Designing a nanobody against a bacterial Nudix hydrolase domain-containing protein

Target sequence: MEEFKRVARDLVAHGAIIDYYQDTMQIPNGNVVKWDFIKHKGAAAVVPVDDKGRLIMVRQYRNALERYTLEIPAGGLNSADEPTMDAAIRELEEETGYKADHVEMLISIYTTVAFCNEKIDIYLATGLTPGKQHLDEDEYVQVGAYTVEELTQKIFAGEIQDSKTVAAIMAYKDKCMRA

Starting nanobody, numbered sequentially along the chain: QVQLVESGGGLVQAGGSLRLSCAVSGRTFSTYTVGWFRQAPGKEREFVATIQWIFGRALYADSVKGRFTISRDTAKNMVFLQMNSLKIEDTALYYCAVGHRLDLRLLRDEEAYDYWGQGTQVTVSS

A model of the two together, with the target as the first chain:
């Protein structure tokens, strides 16, 4: 395969959770082009399954869409070096109030490869037990339990469109519910 | 802690049937899986069948498909293995095991199971 070369990476802006760069690229045809790059340190998310097989979901306001969304619990890493399983466990309790006896990897995704390196490691959590919800000052989160059938219907109806949430529910169905 | 008690083993003629039971006690997991393994003398323990507790999905070893059926009664915390058309090679000590994994691709391996019963002997004669 012919190679692409990054000849420069220029910081345009330093954000709270992202850095925006402009990359100067030499592509295989010899042209030099400018591409946007959004650098993100990653995130963790969790599919929490209760003792009735329902998924614990959160509803929160997403300013980028100017509406509420229904999503799996998720949050950013405290540092680039934080193990993503630890982040998933922490965010589960902080957002939903649940602890989990068992946590395992479900699927990993890149959310927006065209210009962002955000990677989300998505975990499966079972054996849910009561813990303590602790929302940040800028968070307002509603917690609910849903059957996988309800969530699947919402996905195909276009009511759930968050990429990590769709991927997680479909991966869970394929790995854990198909015979 | 989870405790497992197998029952229903015994001596049966080839072509006959037996039903094994596994009583599961203790409250460890909301979405656990219960499996059956068996070990013949001089052989390694091998997977027989498993069932997801909540969803009731089952997997079988190729050697028992069509002859064995795994089922569960969630109200009584029981798992059953109906063994039909028994063969001499089905002779083994049968173990019930419980794990917390839901991923079907992992459930054939002993490592997916955290708690094991003492076993019940099944002997198939000619």
């Amino acid at each position: 395969m012919e190679e692409f070369k990054r000849v420069a990476r220029d910081l345009v802006a330093h954000g709270a959770i992202i850095d925006y760069y402009q990359d100067t690229m030499q592509i295989p045809n010899g042209n030099v082009v400018k591409w946007d790059f959004i650098k993100h340190k990653g995130a963790a998310a969790v599919v929490p399954v209760d003792d009735k097989g329902r998924l614990i979901m959160v509803r929160q306001y997403r300013n980028a869409l100017e509406r509420y969304t229904l999503e799996i619990p998720a949050g950013g890493l405290n540092s680039a070096d934080e193990p993503t399983m630890d982040a998933a466990i922490r965010e589960l309790e902080e957002e939903t109030g649940y602890k989990a006896d068992h946590v395992e990897m479900l699927i990993s995704i890149y959310t927006t490869v065209a210009f962002c390196n955000e990677k989300i490691d998505i975990y499966l959590a079972t054996g849910l037990t009561p813990g303590k919800q602790h929302l940040d000052e800028d968070e307002y989160v509603q917690v609910g339990a849903y059957t996988v059938e309800e969530l699947t219907q919402k996905i195909f109806a276009g009511e759930i469109q968050d990429s990590k949430t769709v991927a997680a529910i479909m991966a869970y169905k394929d790995k854990c519910m198909r015979a | 802690q989870v405790q497992l008690v197998e029952s229903g083993g015994g001596l049966v003629q080839a072509g006959g049937s037996l039903r094994l039971s596994c009583a599961v006690s203790g409250r460890t997991f909301s979405t656990y899986t219960v499996g059956w393994f068996r070990q013949a003398p001089g052989k390694e323990r091998e997977f027989v069948a498993t069932i997801q507790w909540i969803f009731g999905r089952a997997l079988y070893a190729d050697s028992v498909k069509g002859r064995f059926t795994i089922s569960r009664d969630t109200a009584k915390n029981m798992v059953f293995l109906q063994m039909n058309s028994l063969k001499i090679e089905d002779t083994a000590l049968y173990y019930c095991a419980v794990g917390h994994r839901l991923d079907l691709r992992l459930l054939r391996d002993e490592e997916a199971y955290d708690y094991w019963g003492q076993g019940t002997q099944v002997t198939v004669s000619s």

All structures and outcomes here are computed predictions, and none has been verified by measurement.

Step 1. Making R57->K, R101->K and L107->G in the binder's loops is predicted to disfavor binding. Two positive side chains shorten and a leucine is stripped away. Neither this variant nor the starting design docks convincingly, so contacts cannot explain the difference, and the start remains the baseline.

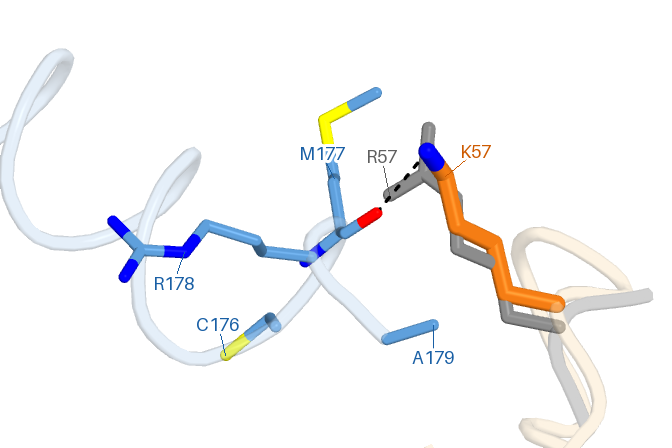
R57->K near target C176 to A179, with the old side chain gray, the new one orange and target residues blue. Each close-up shows one of several predicted models, with close polar atoms joined by dashes; only those that persist from model to model count as bonds in the text.

Step 2. With Q52->F, I54->Y, L102->Q and L104->N, predicted affinity falls below the baseline. CDR2 gains two aromatic rings and CDR3 trades two leucines for polar amides, but there is still no reliable pose to interpret.

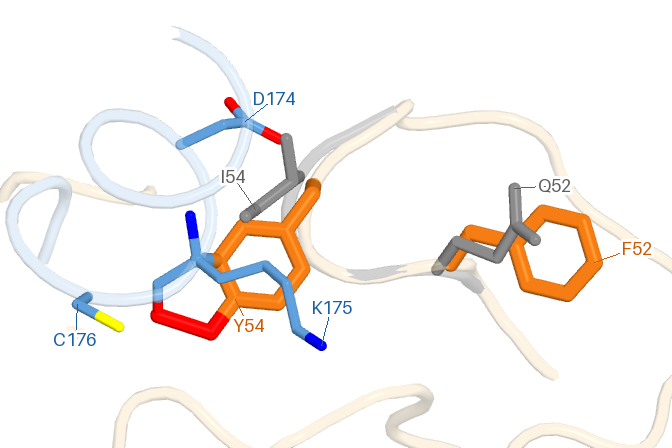
I54->Y and Q52->F beside target D174, K175 and C176, with the old binder overlaid on the new pose.

Step 3. The computed outcome for F29->N, I54->S and L104->M, relative to the baseline, is a loss. Two hydrophobic side chains become smaller and polar, and the binder's placement stays uncertain.

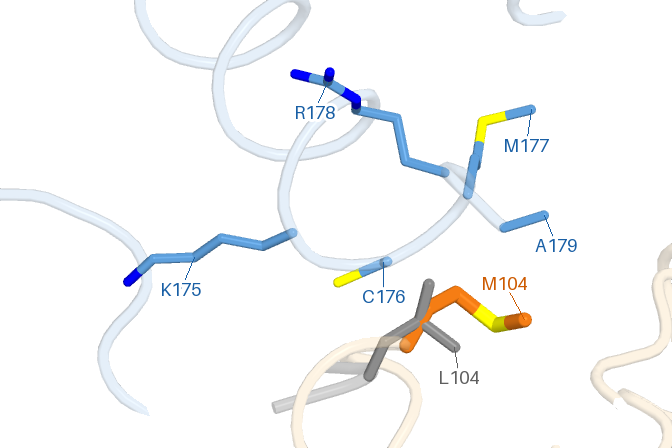
L104->M with target residues K175 to A179.

Step 4. Placed in the baseline, R27->G, I54->L, L102->I and L104->G shift predicted binding unfavorably. The two glycines remove side chains and may loosen their loops, though without a settled pose that is conjecture.

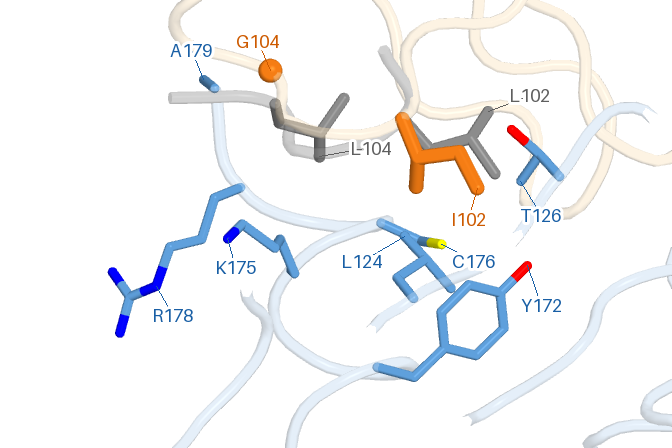
L102->I and L104->G near target L124, T126, Y172, K175 and C176.

Step 5. The variant with S30->M, I54->Y and F55->Y gives a predicted affinity loss. Adding bulk to CDR1 and CDR2 yields no well-defined interface.

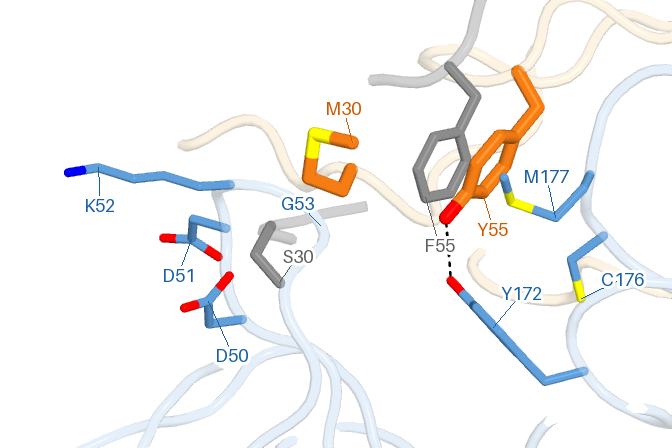
F55->Y and S30->M near target D50 to G53, Y172, C176 and M177.

Step 6. Introducing R27->Y, S30->P and L102->A is expected to disfavor binding. CDR1 loses a charge and gains a rigid proline, while binder position 102 shrinks. The docking is again too uncertain to assign a cause, and the starting design stays the baseline.

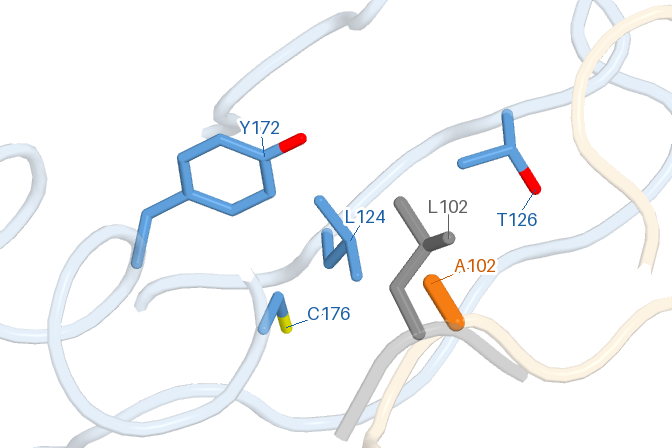
L102->A with target L124, T126, Y172 and C176.

Step 7. With R57->K, H100->R and L102->F, predicted affinity improves over the baseline, and a credible pose appears. Binder F102 lies against target E104, L124, T126 and C176, where strands meet a helix. Binder R100 rests on target H102 and makes a hydrogen bond to it involving the backbone, while binder K57 only grazes target R178 and A179. A broad ring plausibly covers this patch better than leucine, but the three substitutions arrive together, and all enter the baseline.

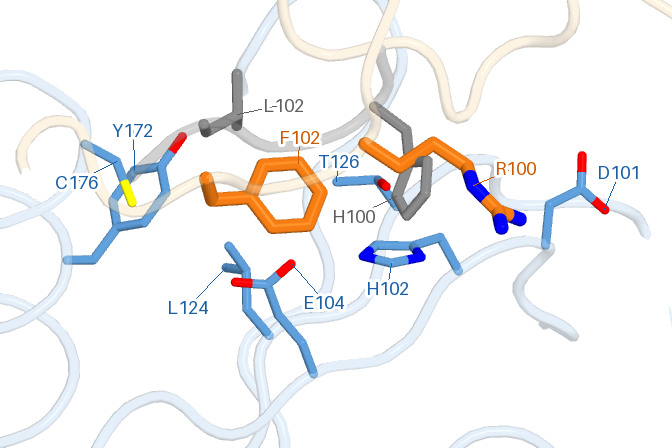
L102->F and H100->R with target H102, E104, L124, T126, Y172 and C176.

Step 8. For Q52->H, I54->T and F102->P, the modelled outcome is a large loss, with no dependable pose. In the baseline, binder Q52 hydrogen-bonds to the backbone of target C176, and binder I54 leans on target G53. Proline cannot span the four residues under binder F102 and also constrains the loop, making it a likely contributor.

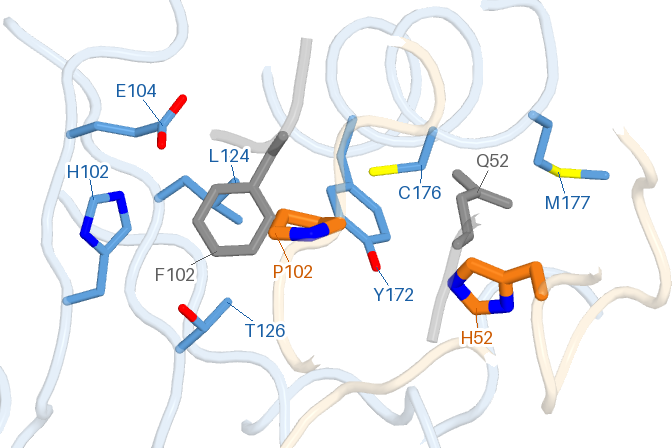
F102->P and Q52->H near target E104, L124, T126, Y172 and C176.

Step 9. Putting I54->L, R100->L and R101->E into the baseline sharply worsens predicted binding, and the docking becomes unreliable. Binder R101 forms a salt bridge with target E104, so glutamate would replace attraction with repulsion. The leucines may also disturb the contacts with target G53 and H102.

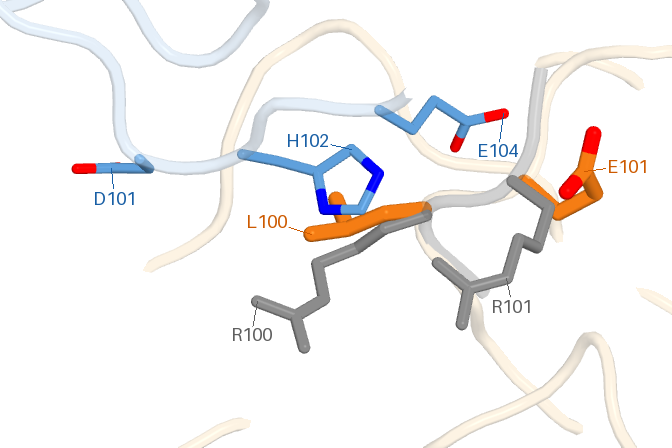
R100->L and R101->E with target D101, H102 and E104, overlaid on the earlier design's pose.

Step 10. Combining T31->L, R100->H and F102->L gives a predicted affinity loss, although the binder stays docked. Binder L102 touches target T126, Y172 and C176 but misses E104 and L124, suggesting that the ring's reach across the strands matters. Binder H100 still packs and hydrogen-bonds with target H102. New contacts, including binder L31 on target V49 and D50, do not make up the difference.

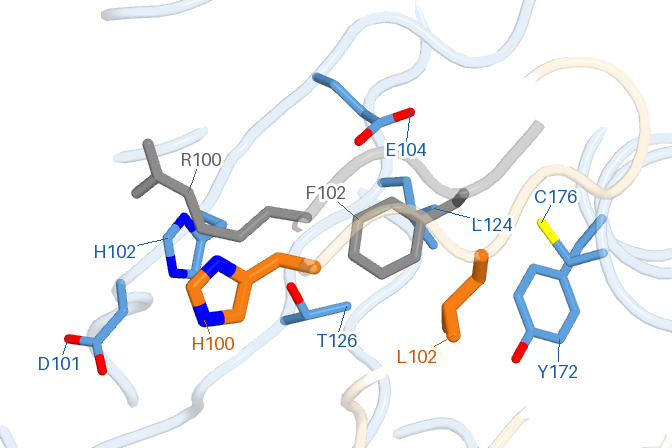
F102->L and R100->H with target H102, E104, L124, T126, Y172 and C176.

Step 11. The substitutions T28->Y, F55->V, R101->N and L104->S are predicted to disfavor binding strongly, and no clear pose survives. Binder T28 has no stable contact to lose, but the others do: F55 covers target G53 and M177, R101 pairs with target E104, and L104 sits on target K175 and C176. Removing so much hydrophobic surface along with a salt bridge probably costs too much.

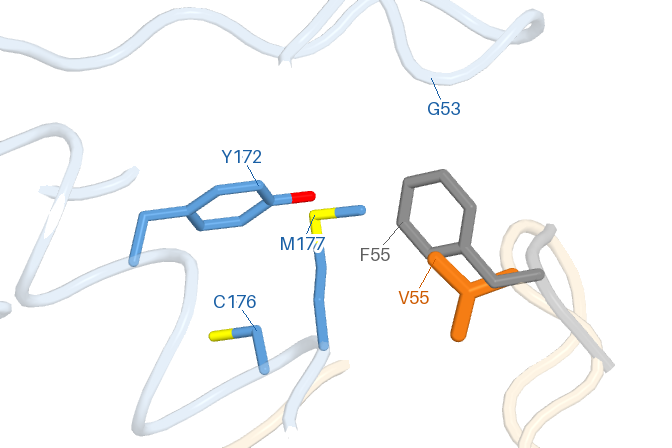
F55->V with target G53, Y172, C176 and M177, overlaid on the earlier design's pose.

Step 12. With F29->S, I54->E and D103->S, predicted affinity drops far below the baseline and the pose is undefined. The original side chains supply packing on target D51 and G127, packing on target G53, and a salt bridge to target K175, respectively. A glutamate at binder 54 may also sit poorly near the target's acidic D50 and D51. These effects cannot be separated.

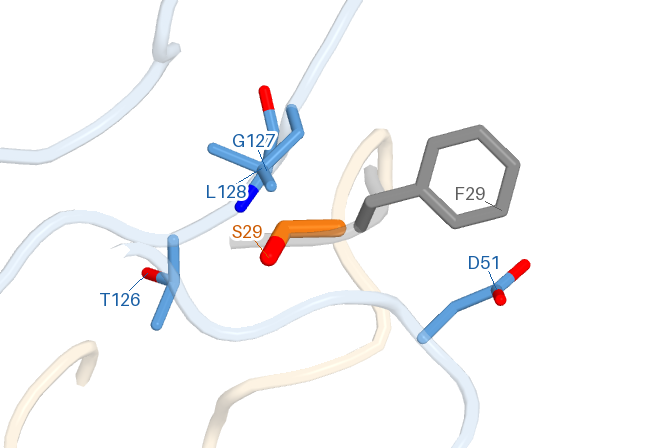
F29->S with target D51, T126, G127 and L128, overlaid on the earlier design's pose.

Step 13. The computed result for R100->L and L104->Q is a heavy loss, again without a trustworthy pose. In the baseline, binder L104 packs at the end of the target helix and makes a backbone-to-backbone hydrogen bond with target K175. Glutamine could keep that bond in principle, so poorer hydrophobic packing, or the change against target H102, is the likelier cause.

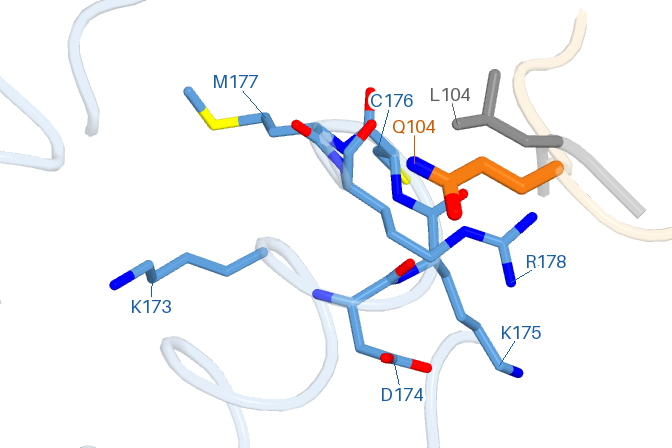
L104->Q with target K173 to R178, overlaid on the earlier design's pose.

Step 14. Added to the baseline, Y32->Q and Q52->H shift predicted binding favorably, and both are kept. Binder H52 packs against target C176 in place of the glutamine's hydrogen bond. Binder Y32 only brushes target C176, and Q32 is similarly light on target T126 and Y172. The gain may come from resettling nearby: binder S30, F55 and F102 pick up target T126, C176 and K175, respectively, while binder F29 leaves target G127. Q52->H is thus unlikely to explain step 8 alone.

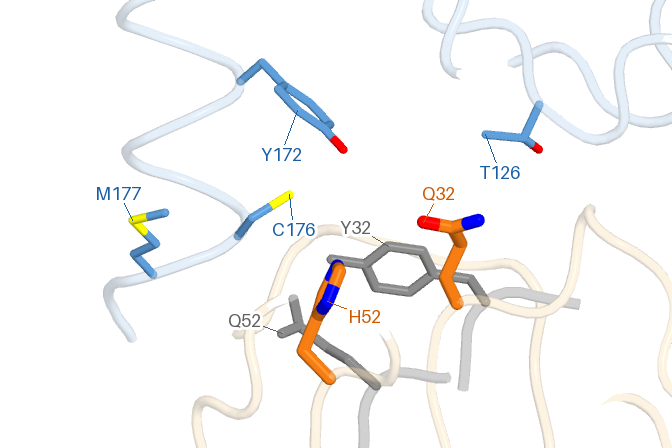
Y32->Q and Q52->H with target T126, Y172, C176 and M177.

Step 15. The variant carrying F29->S, V34->M, I54->T and L107->G shows a predicted affinity gain and becomes the baseline. Binder S29 gives up packing on target D51 and just reaches target D101 and G127, binder T54 merely skims target G53, and binder positions 34 and 107 make no lasting contact. Binder R105 now packs on target R178 despite their like charges, while the salt bridge from binder D103 to target K175 goes. These contacts do not readily explain the gain, but they suggest that bulk at binder 29 and 54 is dispensable.

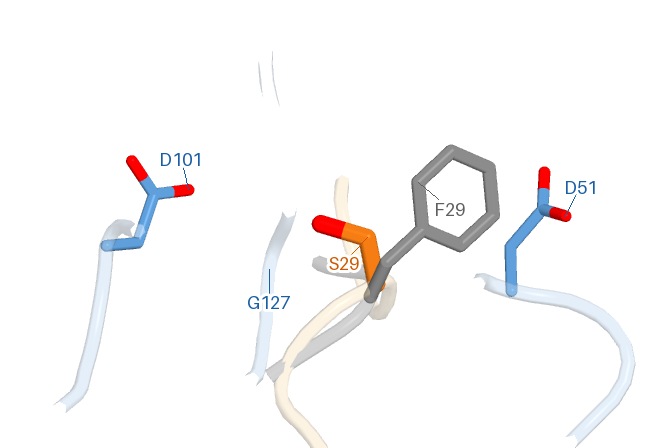
F29->S with target D51, D101 and G127.

Step 16. Making S30->N, F102->L and R105->E is expected to disfavor binding strongly, and the pose dissolves. In the baseline, binder S30 touches target T126, and binder F102 spans target E104, L106, L124, Y172, K175 and C176. Glutamate might seem a better partner for target R178, but binder R105 also packs on R178 and A179 and hydrogen-bonds to the A179 backbone. Leucine at binder 102 stays docked in step 10, so the other substitutions may well contribute.

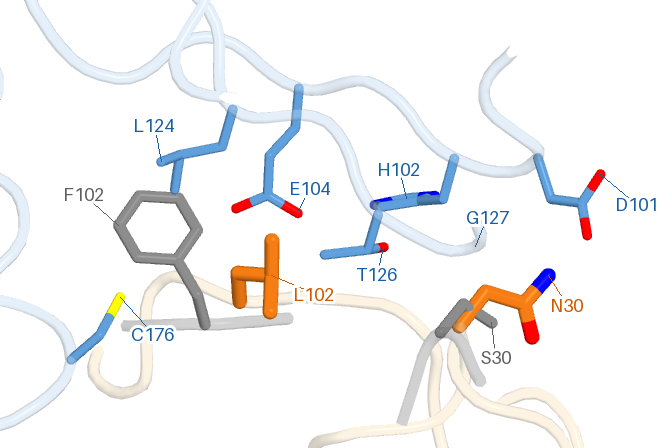
F102->L and S30->N near target H102, E104, L124, T126, G127 and C176.

Step 17. With R100->Y and F102->Y, predicted affinity is diminished versus the baseline. Each tyrosine touches the same target residues as its predecessor. Binder R27 and S29 gain hydrogen bonds to the target backbone at D51 and V49, while binder Q32 leaves target T126. The contacts offer no clear explanation, though burying a hydroxyl at binder 102 or losing the charge at binder 100 could be costly.

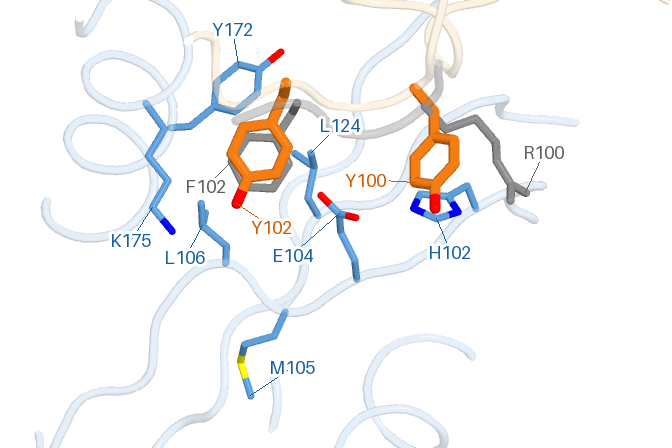
F102->Y and R100->Y with target H102, E104, L106, L124, Y172 and K175.

Step 18. The modelled outcome for T31->L, T33->L and A112->N is a gain over the baseline, and all three are kept. None of these binder positions holds a steady contact with the target before or after. Any benefit is presumably indirect, perhaps through the way CDR1 and CDR3 are supported.

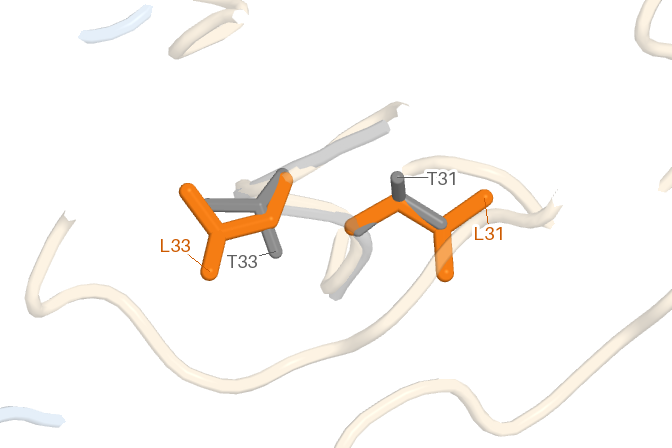
T31->L and T33->L, with no target residue close enough to be drawn.

The design from step 18 is the best overall, with a confidently modelled interface and predicted binding far better than the start.

Final sequence: QVQLVESGGGLVQAGGSLRLSCAVSGRTSSLQLMGWFRQAPGKEREFVATIHWTFGKALYADSVKGRFTISRDTAKNMVFLQMNSLKIEDTALYYCAVGRRFDLRLGRDEENYDYWGQGTQVTVSS

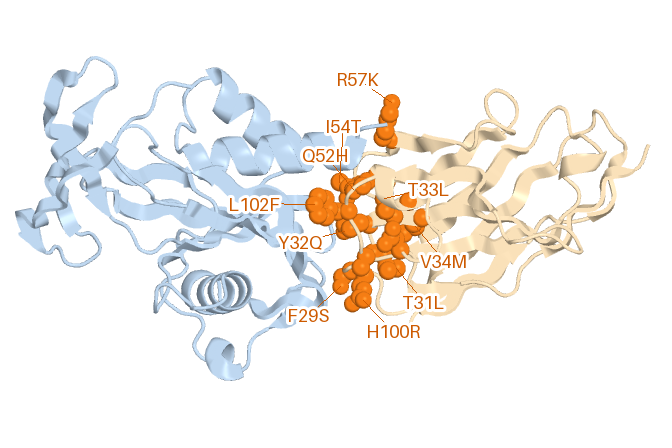
The whole final complex, with the target pale blue, the binder pale orange and side chains that differ from the start as orange spheres.

The predictions favor a binder that covers the target's C-terminal helix and the neighboring strands with a hydrophobic core. At its center is phenylalanine at binder 102, reaching target E104, L106, L124, Y172, K175 and C176. Binder L104 packs on target C176 and M177 and bonds backbone to backbone with target K175. From CDR2, F55 covers target V148, Y172, C176 and M177, with H52 on target C176, K57 on target M177 and L59 on target A179.

Around that core, the models favor complementary charges: binder R27 with target D101, binder R101 with target E104, and binder D103 with target R178. Binder R100 lies on target H102, binder R105 holds the target's tail at A179, and the polar binder residues S30 and Q32 meet target T126.

Substitutions were always made in groups, so the cautions are inferences. The predictions argue against leucine, proline or tyrosine in place of binder F102, polar side chains at binder 104, a smaller one at 55, and removing or reversing the charges at 100, 101, 103 and 105. Binder positions 29 and 54 appear to accept small, neutral polar residues.